Mutating a minibinder against a Methanoculleus plasmid stabilization system protein

The target was a plasmid stabilization system protein from Methanoculleus, or possibly one domain of it.

Target sequence: MYALIYSPGAQKDVAGLPRDMAVRIHTSLKKIKADLYNHVRKLEGSFAVPLYSYRIGQYRCILTIEDNKLVIFVVEIGYKNISRKY

Starting binder sequence: SQAAFLFLGPDTWVVPSPDGYPEAYKAFMAMLKSDDAPQVFENLSEEKEKTGDPIKTLKKVIKKTKNKKPKKALKALIKVVKKLQAQ

The predicted pose of the binder on its target:
Amino acid sequence: MYALIYSPGAQKDVAGLPRDMAVRIHTSLKKIKADLYNHVRKLEGSFAVPLYSYRIGQYRCILTIEDNKLVIFVVEIGYKNISRKY
Amino acid sequence: SQAAFLFLGPDTWVVPSPDGYPEAYKAFMAMLKSDDAPQVFENLSEEKEKTGDPIKTLKKVIKKTKNKKPKKALKALIKVVKKLQAQ
Repeated sequence: MYALIYSPGAQKDVAGLPRDMAVRIHTSLKKIKADLYNHVRKLEGSFAVPLYSYRIGQYRCILTIEDNKLVIFVVEIGYKNISRKY
Repeated sequence: SQAAFLFLGPDTWVVPSPDGYPEAYKAFMAMLKSDDAPQVFENLSEEKEKTGDPIKTLKKVIKKTKNKKPKKALKALIKVVKKLQAQ
């Protein structure tokens, strides 16, 4: 089972969201763990590690996934256009 | 609060703030990169379901943890939780 880990940046992002949206995002991330790769989109680009995007309403979560460590690391959460800087 | 984030669920964790808890942050990131991380998180999840108490959970997993980096990270997390509970 994947461990879900929020980076300090993602924690700050969540703190800035409406409470209902923060709960919805967290709940949604927990649900997709069982079928992870069917719910995320791999971002195109020259990154140090593979990055993935997961959309929840008007928001996106930027993730790294460490399969051999069974870790989903939430890097950033923001409004739908944050994928443009990746 | 940050203690609540540590216990959002049996398999959900937060990284300690590097500004507020620099030693805990460094230890946690080192443990996360180690090959021991999957077993440590499995043990943490199991004990969280049993006790529901963050300090008891961390102490029990420390007893099961033989390697230096994850043990140091878990001890550092205890200090973070204790500081948050004292506020």

All structures and outcomes here were computed predictions, and none was measured.

1. The starting design, as the first reference, received valine in place of Leu8, histidine in place of Asp11 and tyrosine in place of Phe41. On the target, Leu8 had touched His26, Asp11 had made a salt bridge with Lys33 and a backbone hydrogen bond with Leu4, and Phe41 had covered Ala3, Ile5 and Val71. The calculation disfavored the combination. No reliable bound structure emerged, and no single mutation could be blamed.

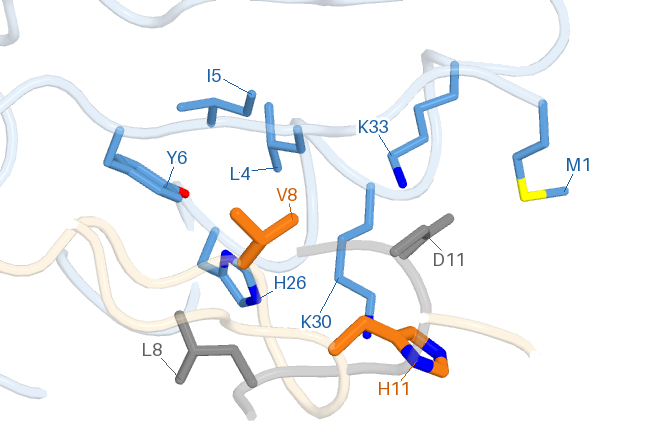
Histidine in place of Asp11 and valine in place of Leu8, overlaid on the reference pose, with old side chains gray, new ones orange and target residues, including His26 and Lys33, blue. Here and below, any dashes link polar atoms that lie close in one sampled model; only those that persist from model to model count as bonds in the text.

2. The binder took glutamate in place of Val15, a loop residue that had hydrogen-bonded through its backbone to target Tyr6 and Gln11 and nestled against Ser7, Pro8 and Phe73. Predicted affinity decreased. The complex could not be modelled with confidence, perhaps because a charge suited this largely nonpolar patch poorly.

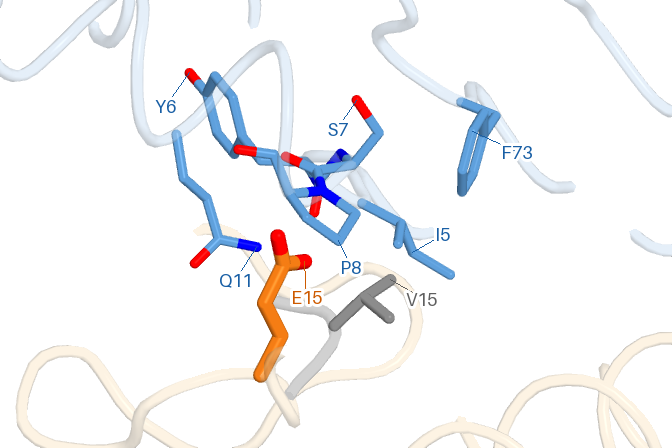
Glutamate in place of Val15, overlaid on the reference pose beside target Pro8 and Phe73.

3. This round put valine in place of Phe41, which had reached from the binder's third helix to target Ala3, Ile5 and Val71. The variant was predicted to bind more weakly. Its placement was uncertain, but short, branched valine may have fallen short of these strand residues, and it generally suits helices poorly.

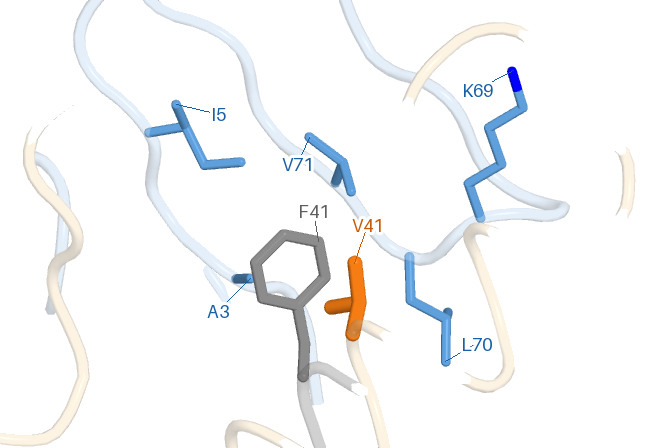
Valine in place of Phe41, with target Ala3, Ile5 and Val71.

4. The binder received histidine in place of Phe5, phenylalanine in place of Val15 and threonine in place of its own Lys33. The helical residues Phe5 and Lys33 had only grazed target Val14 and Lys69, respectively, while Val15 had rested against target Ser7, Pro8 and Phe73. Together the mutations were predicted to be harmful. No dependable complex resulted; crowding at position 15 was one possible cause.

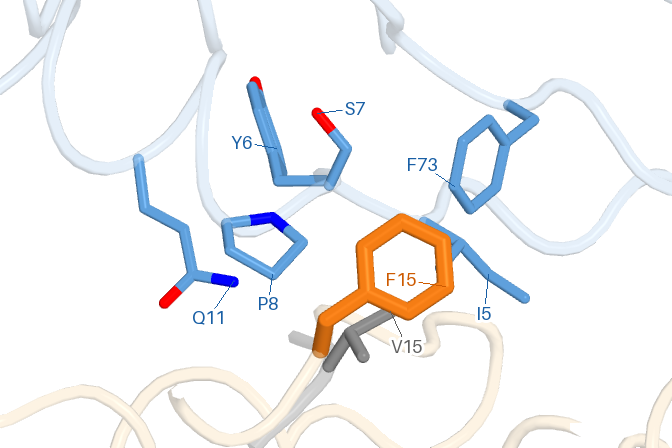
Phenylalanine in place of Val15, overlaid on the reference pose near target Ser7, Pro8 and Phe73.

5. Glutamate went in place of Asp11, the binder loop residue that had paired with the backbone of target Leu4 and the charge of target Lys33. The calculation disfavored it and gave no trustworthy arrangement of the chains. Since the charge was unchanged, aspartate's shorter reach or its influence on loop shape may have mattered.

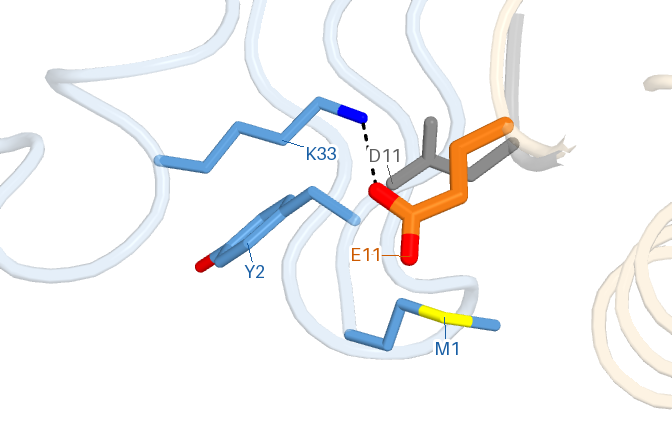
Glutamate in place of Asp11, with target Met1, Tyr2 and Lys33.

6. This round combined tyrosine in place of Trp13 and glutamine in place of Val14, on the binder's strand, with alanine in place of Phe28, on its second helix. Trp13 had paired with the target backbone at Leu4 and Tyr6, Val14 had touched target Gln11, and Phe28 had met target Ile5. The set was predicted to be tolerated, with about no change, and the reference stayed. Tyr13 kept the pairing and added contact with target Ala3, and Gln14 still met Gln11. Ala28 had no steady contact, and binder Val15 left target Phe73, so gains and losses may have cancelled.

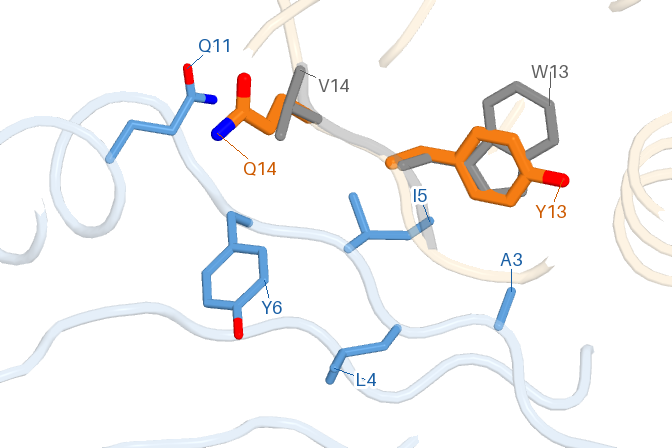
Tyrosine in place of Trp13 and glutamine in place of Val14, with target Ala3, Leu4, Tyr6 and Gln11.

7. Arginine was tried in place of Pro38, which had leaned on target Lys69 from the binder's third helix. Predicted affinity increased, and this variant became the reference. Arg38 lay against both Lys69 and Leu70 of the target. Its long side chain probably covered more surface, and removing proline may also have eased the helix.

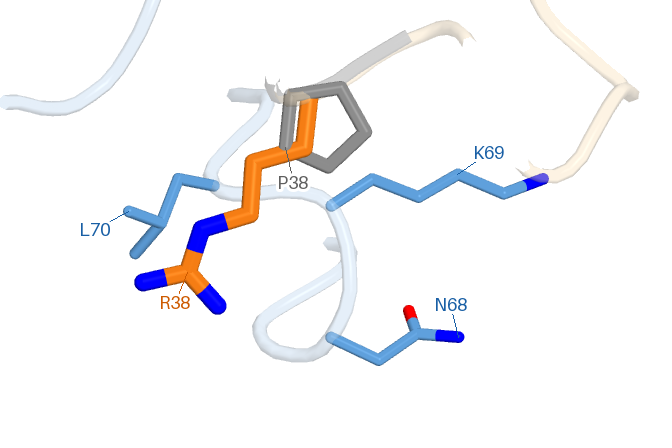
Arginine in place of Pro38, with target Asn68, Lys69 and Leu70.

8. The binder received alanine in place of Val15, alanine in place of Arg38 and lysine in place of Ala86. Val15 had contacted target Ser7, Pro8, Gln11 and Phe73, Arg38 had touched target Lys69 and Leu70, and Ala86, in the last helix, had no steady partner. This variant was predicted to bind more weakly. Ala15 retained only backbone pairing with target Tyr6. Ala38 kept its neighbors and added a backbone hydrogen bond with Lys69, Lys86 stayed unengaged, and binder Leu32 reached target Ile5. Lost packing at position 15 seemed the likeliest cause, though it was not isolated.

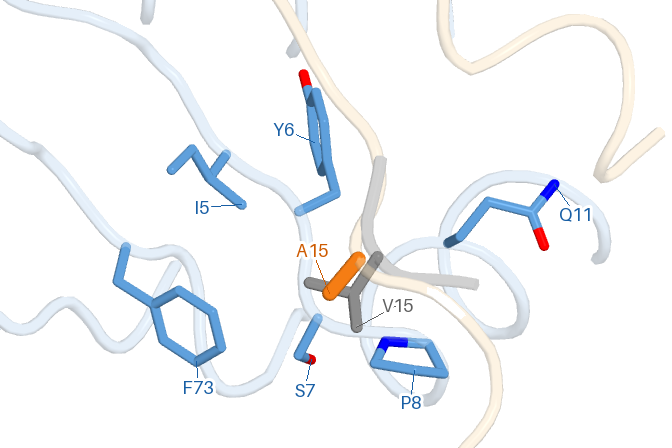
Alanine in place of Val15, with target Tyr6, Ser7, Pro8 and Phe73.

9. Phenylalanine went in place of Trp13, whose backbone had joined the binder's strand to target Leu4 and Tyr6. The variant was predicted to bind far more tightly and became the reference. Phe13 preserved the pairing and settled against target Ala3 and Ile5, while binder Phe5 gained contact with target Gln11. A compact nonpolar ring apparently fitted this patch better than tryptophan did, consistent with tyrosine reaching Ala3 in round 6.

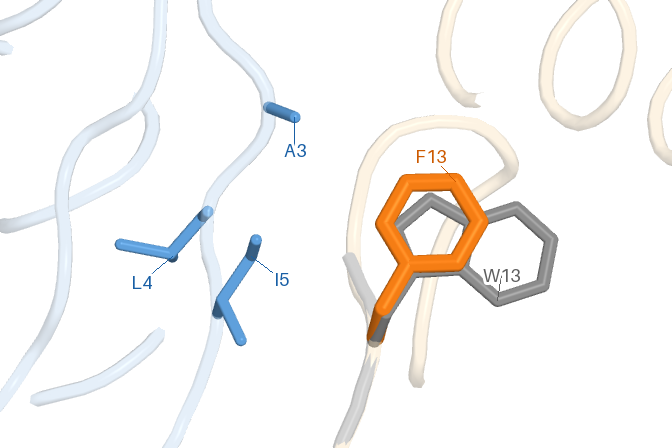
Phenylalanine in place of Trp13, with target Ala3, Leu4 and Ile5.

10. The binder took methionine in place of Phe41, whose ring had covered target Ala3, Ile5 and Val71. Predicted affinity decreased sharply. Met41 kept Ala3 and Ile5 but missed Val71; binder Leu32 also left Val71 for Ile5, and binder Phe28 lost Ile5. A flexible chain may have supported this hydrophobic cluster less well than the ring.

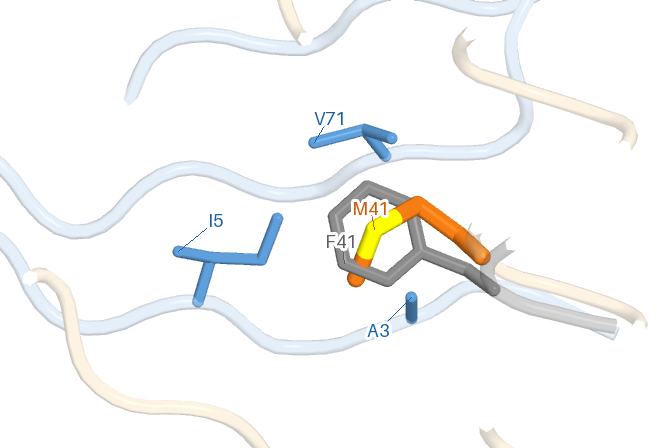
Methionine in place of Phe41, with target Ala3, Ile5 and Val71.

11. This round gave the binder histidine in place of Leu8, tryptophan in place of Asp11 and valine in place of Arg38. On the target, Leu8 had brushed His26, Asp11 had engaged Leu4 and Lys33, and Arg38 had lain against Lys69 and Leu70. The calculation strongly disfavored the set. No reliable complex was available to explain this, although losing the aspartate plausibly contributed, given round 5.

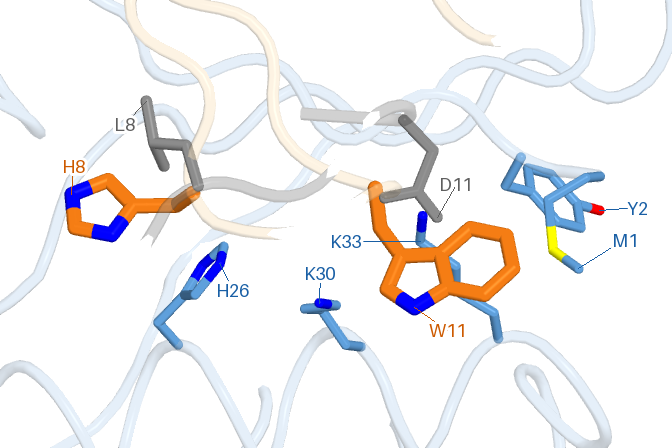
Tryptophan in place of Asp11 and histidine in place of Leu8, overlaid on the reference pose near target His26 and Lys33.

12. Leucine was tried in place of Pro18, a binder loop residue that had rested on target Pro8. The mutation was predicted to be very damaging, and the binder could not be placed with confidence. Proline's rigidity may have held the loop in a shape that fitted the target.

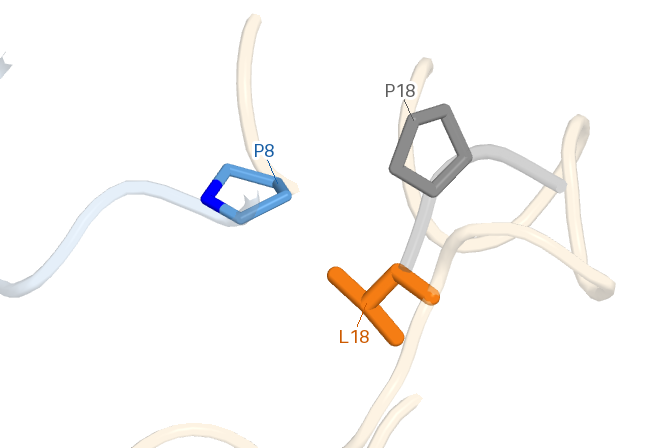
Leucine in place of Pro18, overlaid on the reference pose beside target Pro8.

13. Valine went in place of Tyr25, which had met target Pro8 from the binder's second helix. Much weaker binding was predicted, with no dependable bound structure. Aromatic rings often stack well against proline, and valine probably lacked the reach to substitute.

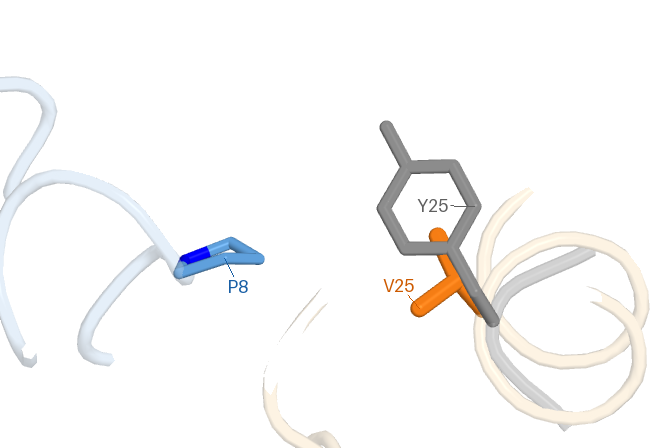
Valine in place of Tyr25, overlaid on the reference pose beside target Pro8.

14. The binder's second helix received leucine in place of Lys33, whose backbone had hydrogen-bonded to target Lys69. This was predicted to be harmful. Leu33 made the same bond, so the contacts did not explain the result.

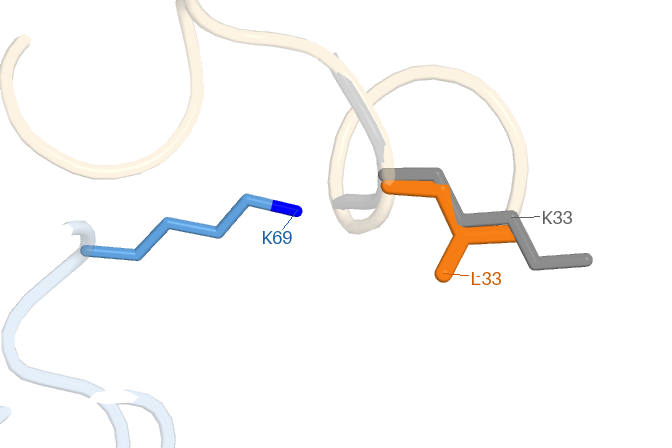
Leucine in place of binder Lys33, with target Lys69.

15. The binder's helices took serine in place of Ala4, histidine in place of Ala37 and valine in place of Arg38. Ala4 had lacked steady contact, Ala37 had skimmed target Lys69, and Arg38 had touched target Lys69 and Leu70. Predicted affinity decreased greatly. Ser4 remained unengaged, and His37 lay against Lys69 and hydrogen-bonded to its backbone, but Val38 lost Leu70. Binder Phe28 parted from target Ile5, and binder Leu32 from target Lys69 and Val71. These losses may have outweighed the new bond.

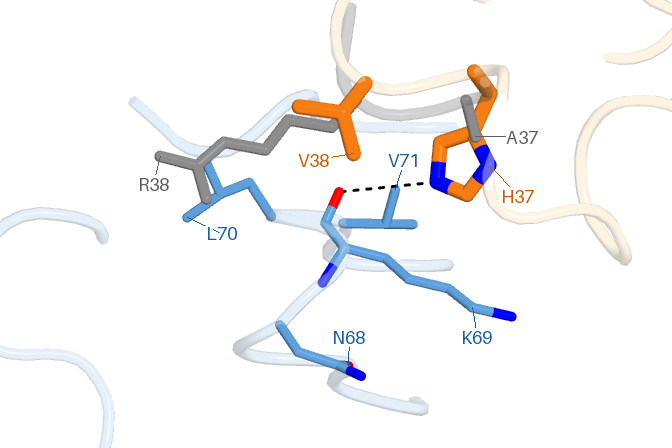
Valine in place of Arg38 and histidine in place of Ala37, with target Lys69, Leu70 and Val71.

16. This round put isoleucine in place of Tyr25, aspartate in place of Lys33 and tyrosine in place of Ala37 on the binder. Tyr25 had contacted target Pro8, while the Lys33 backbone had bonded to target Lys69, which Ala37 had lightly touched. The combination was strongly disfavored by the calculation, and its bound arrangement was uncertain. Removing the ring at position 25 could have sufficed, judging from round 13.

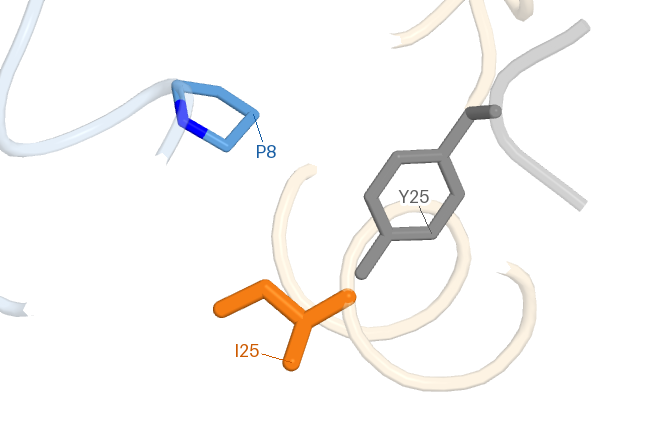
Isoleucine in place of Tyr25, overlaid on the reference pose beside target Pro8.

17. The binder received aspartate in place of Gly9, phenylalanine in place of Val14 and leucine in place of Phe41. Gly9, in a loop, had grazed target Lys30, Val14 had touched target Gln11, and Phe41 had covered target Ala3, Ile5 and Val71. The set was predicted to be advantageous and became the reference. Asp9 hydrogen-bonded to target His26, Phe14 spanned target Tyr6 and Gln11, and binder Ala37 settled against target Lys69, though binder Phe5 left Gln11. Leu41 kept only Ala3 and Ile5, with binder Phe28 and Leu32 changing contacts as in round 10. The new contacts may have offset those losses, or leucine may have fitted better than methionine; no mutation could be credited alone.

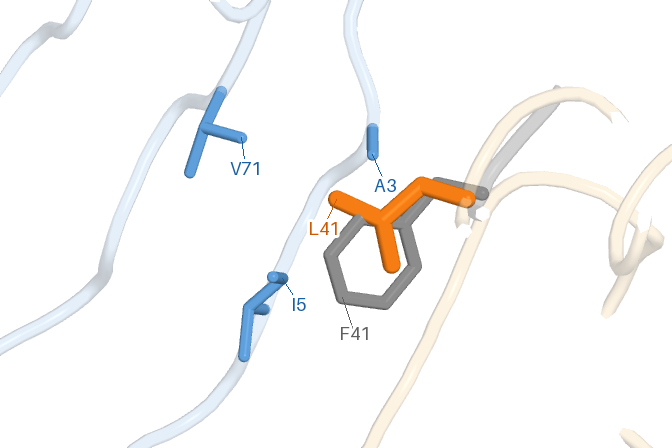
Leucine in place of Phe41, with target Ala3, Ile5 and Val71.

The round 17 design was the best overall, carrying Asp9, Phe13, Phe14, Arg38 and Leu41. It had a confidently modelled interface and was predicted to bind far more tightly than the start.

Final binder sequence: SQAAFLFLDPDTFFVPSPDGYPEAYKAFMAMLKSDDARQVLENLSEEKEKTGDPIKTLKKVIKKTKNKKPKKALKALIKVVKKLQAQ

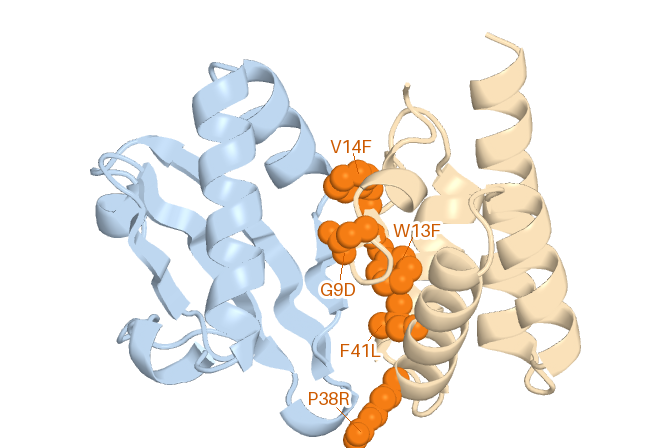
The whole final complex, with the target pale blue, the binder pale orange and side chains that differ from the start as orange spheres.

Against this target, the predictions favored a binder whose residues 11 to 15 paired backbone to backbone with target Leu4 and Tyr6, supported by well-fitted nonpolar side chains. The clearest gains came from phenylalanine at binder position 13, over target Ala3 and Ile5, and arginine at 38, along target Lys69 and Leu70. They also favored keeping aspartate at 11 and surrounding target Pro8 with binder Val15, Pro18 and Tyr25. Position 41 suited phenylalanine, or leucine when accompanied by Asp9 and Phe14, which reached target His26 and Tyr6.

The predictions argued against glutamate at binder position 11 or 15, leucine at 18 or 33, loss of the ring at 25, and valine or methionine at 41. Shrinking or enlarging Val15 was also disfavored, though only tried alongside other mutations, so the case against it was less direct.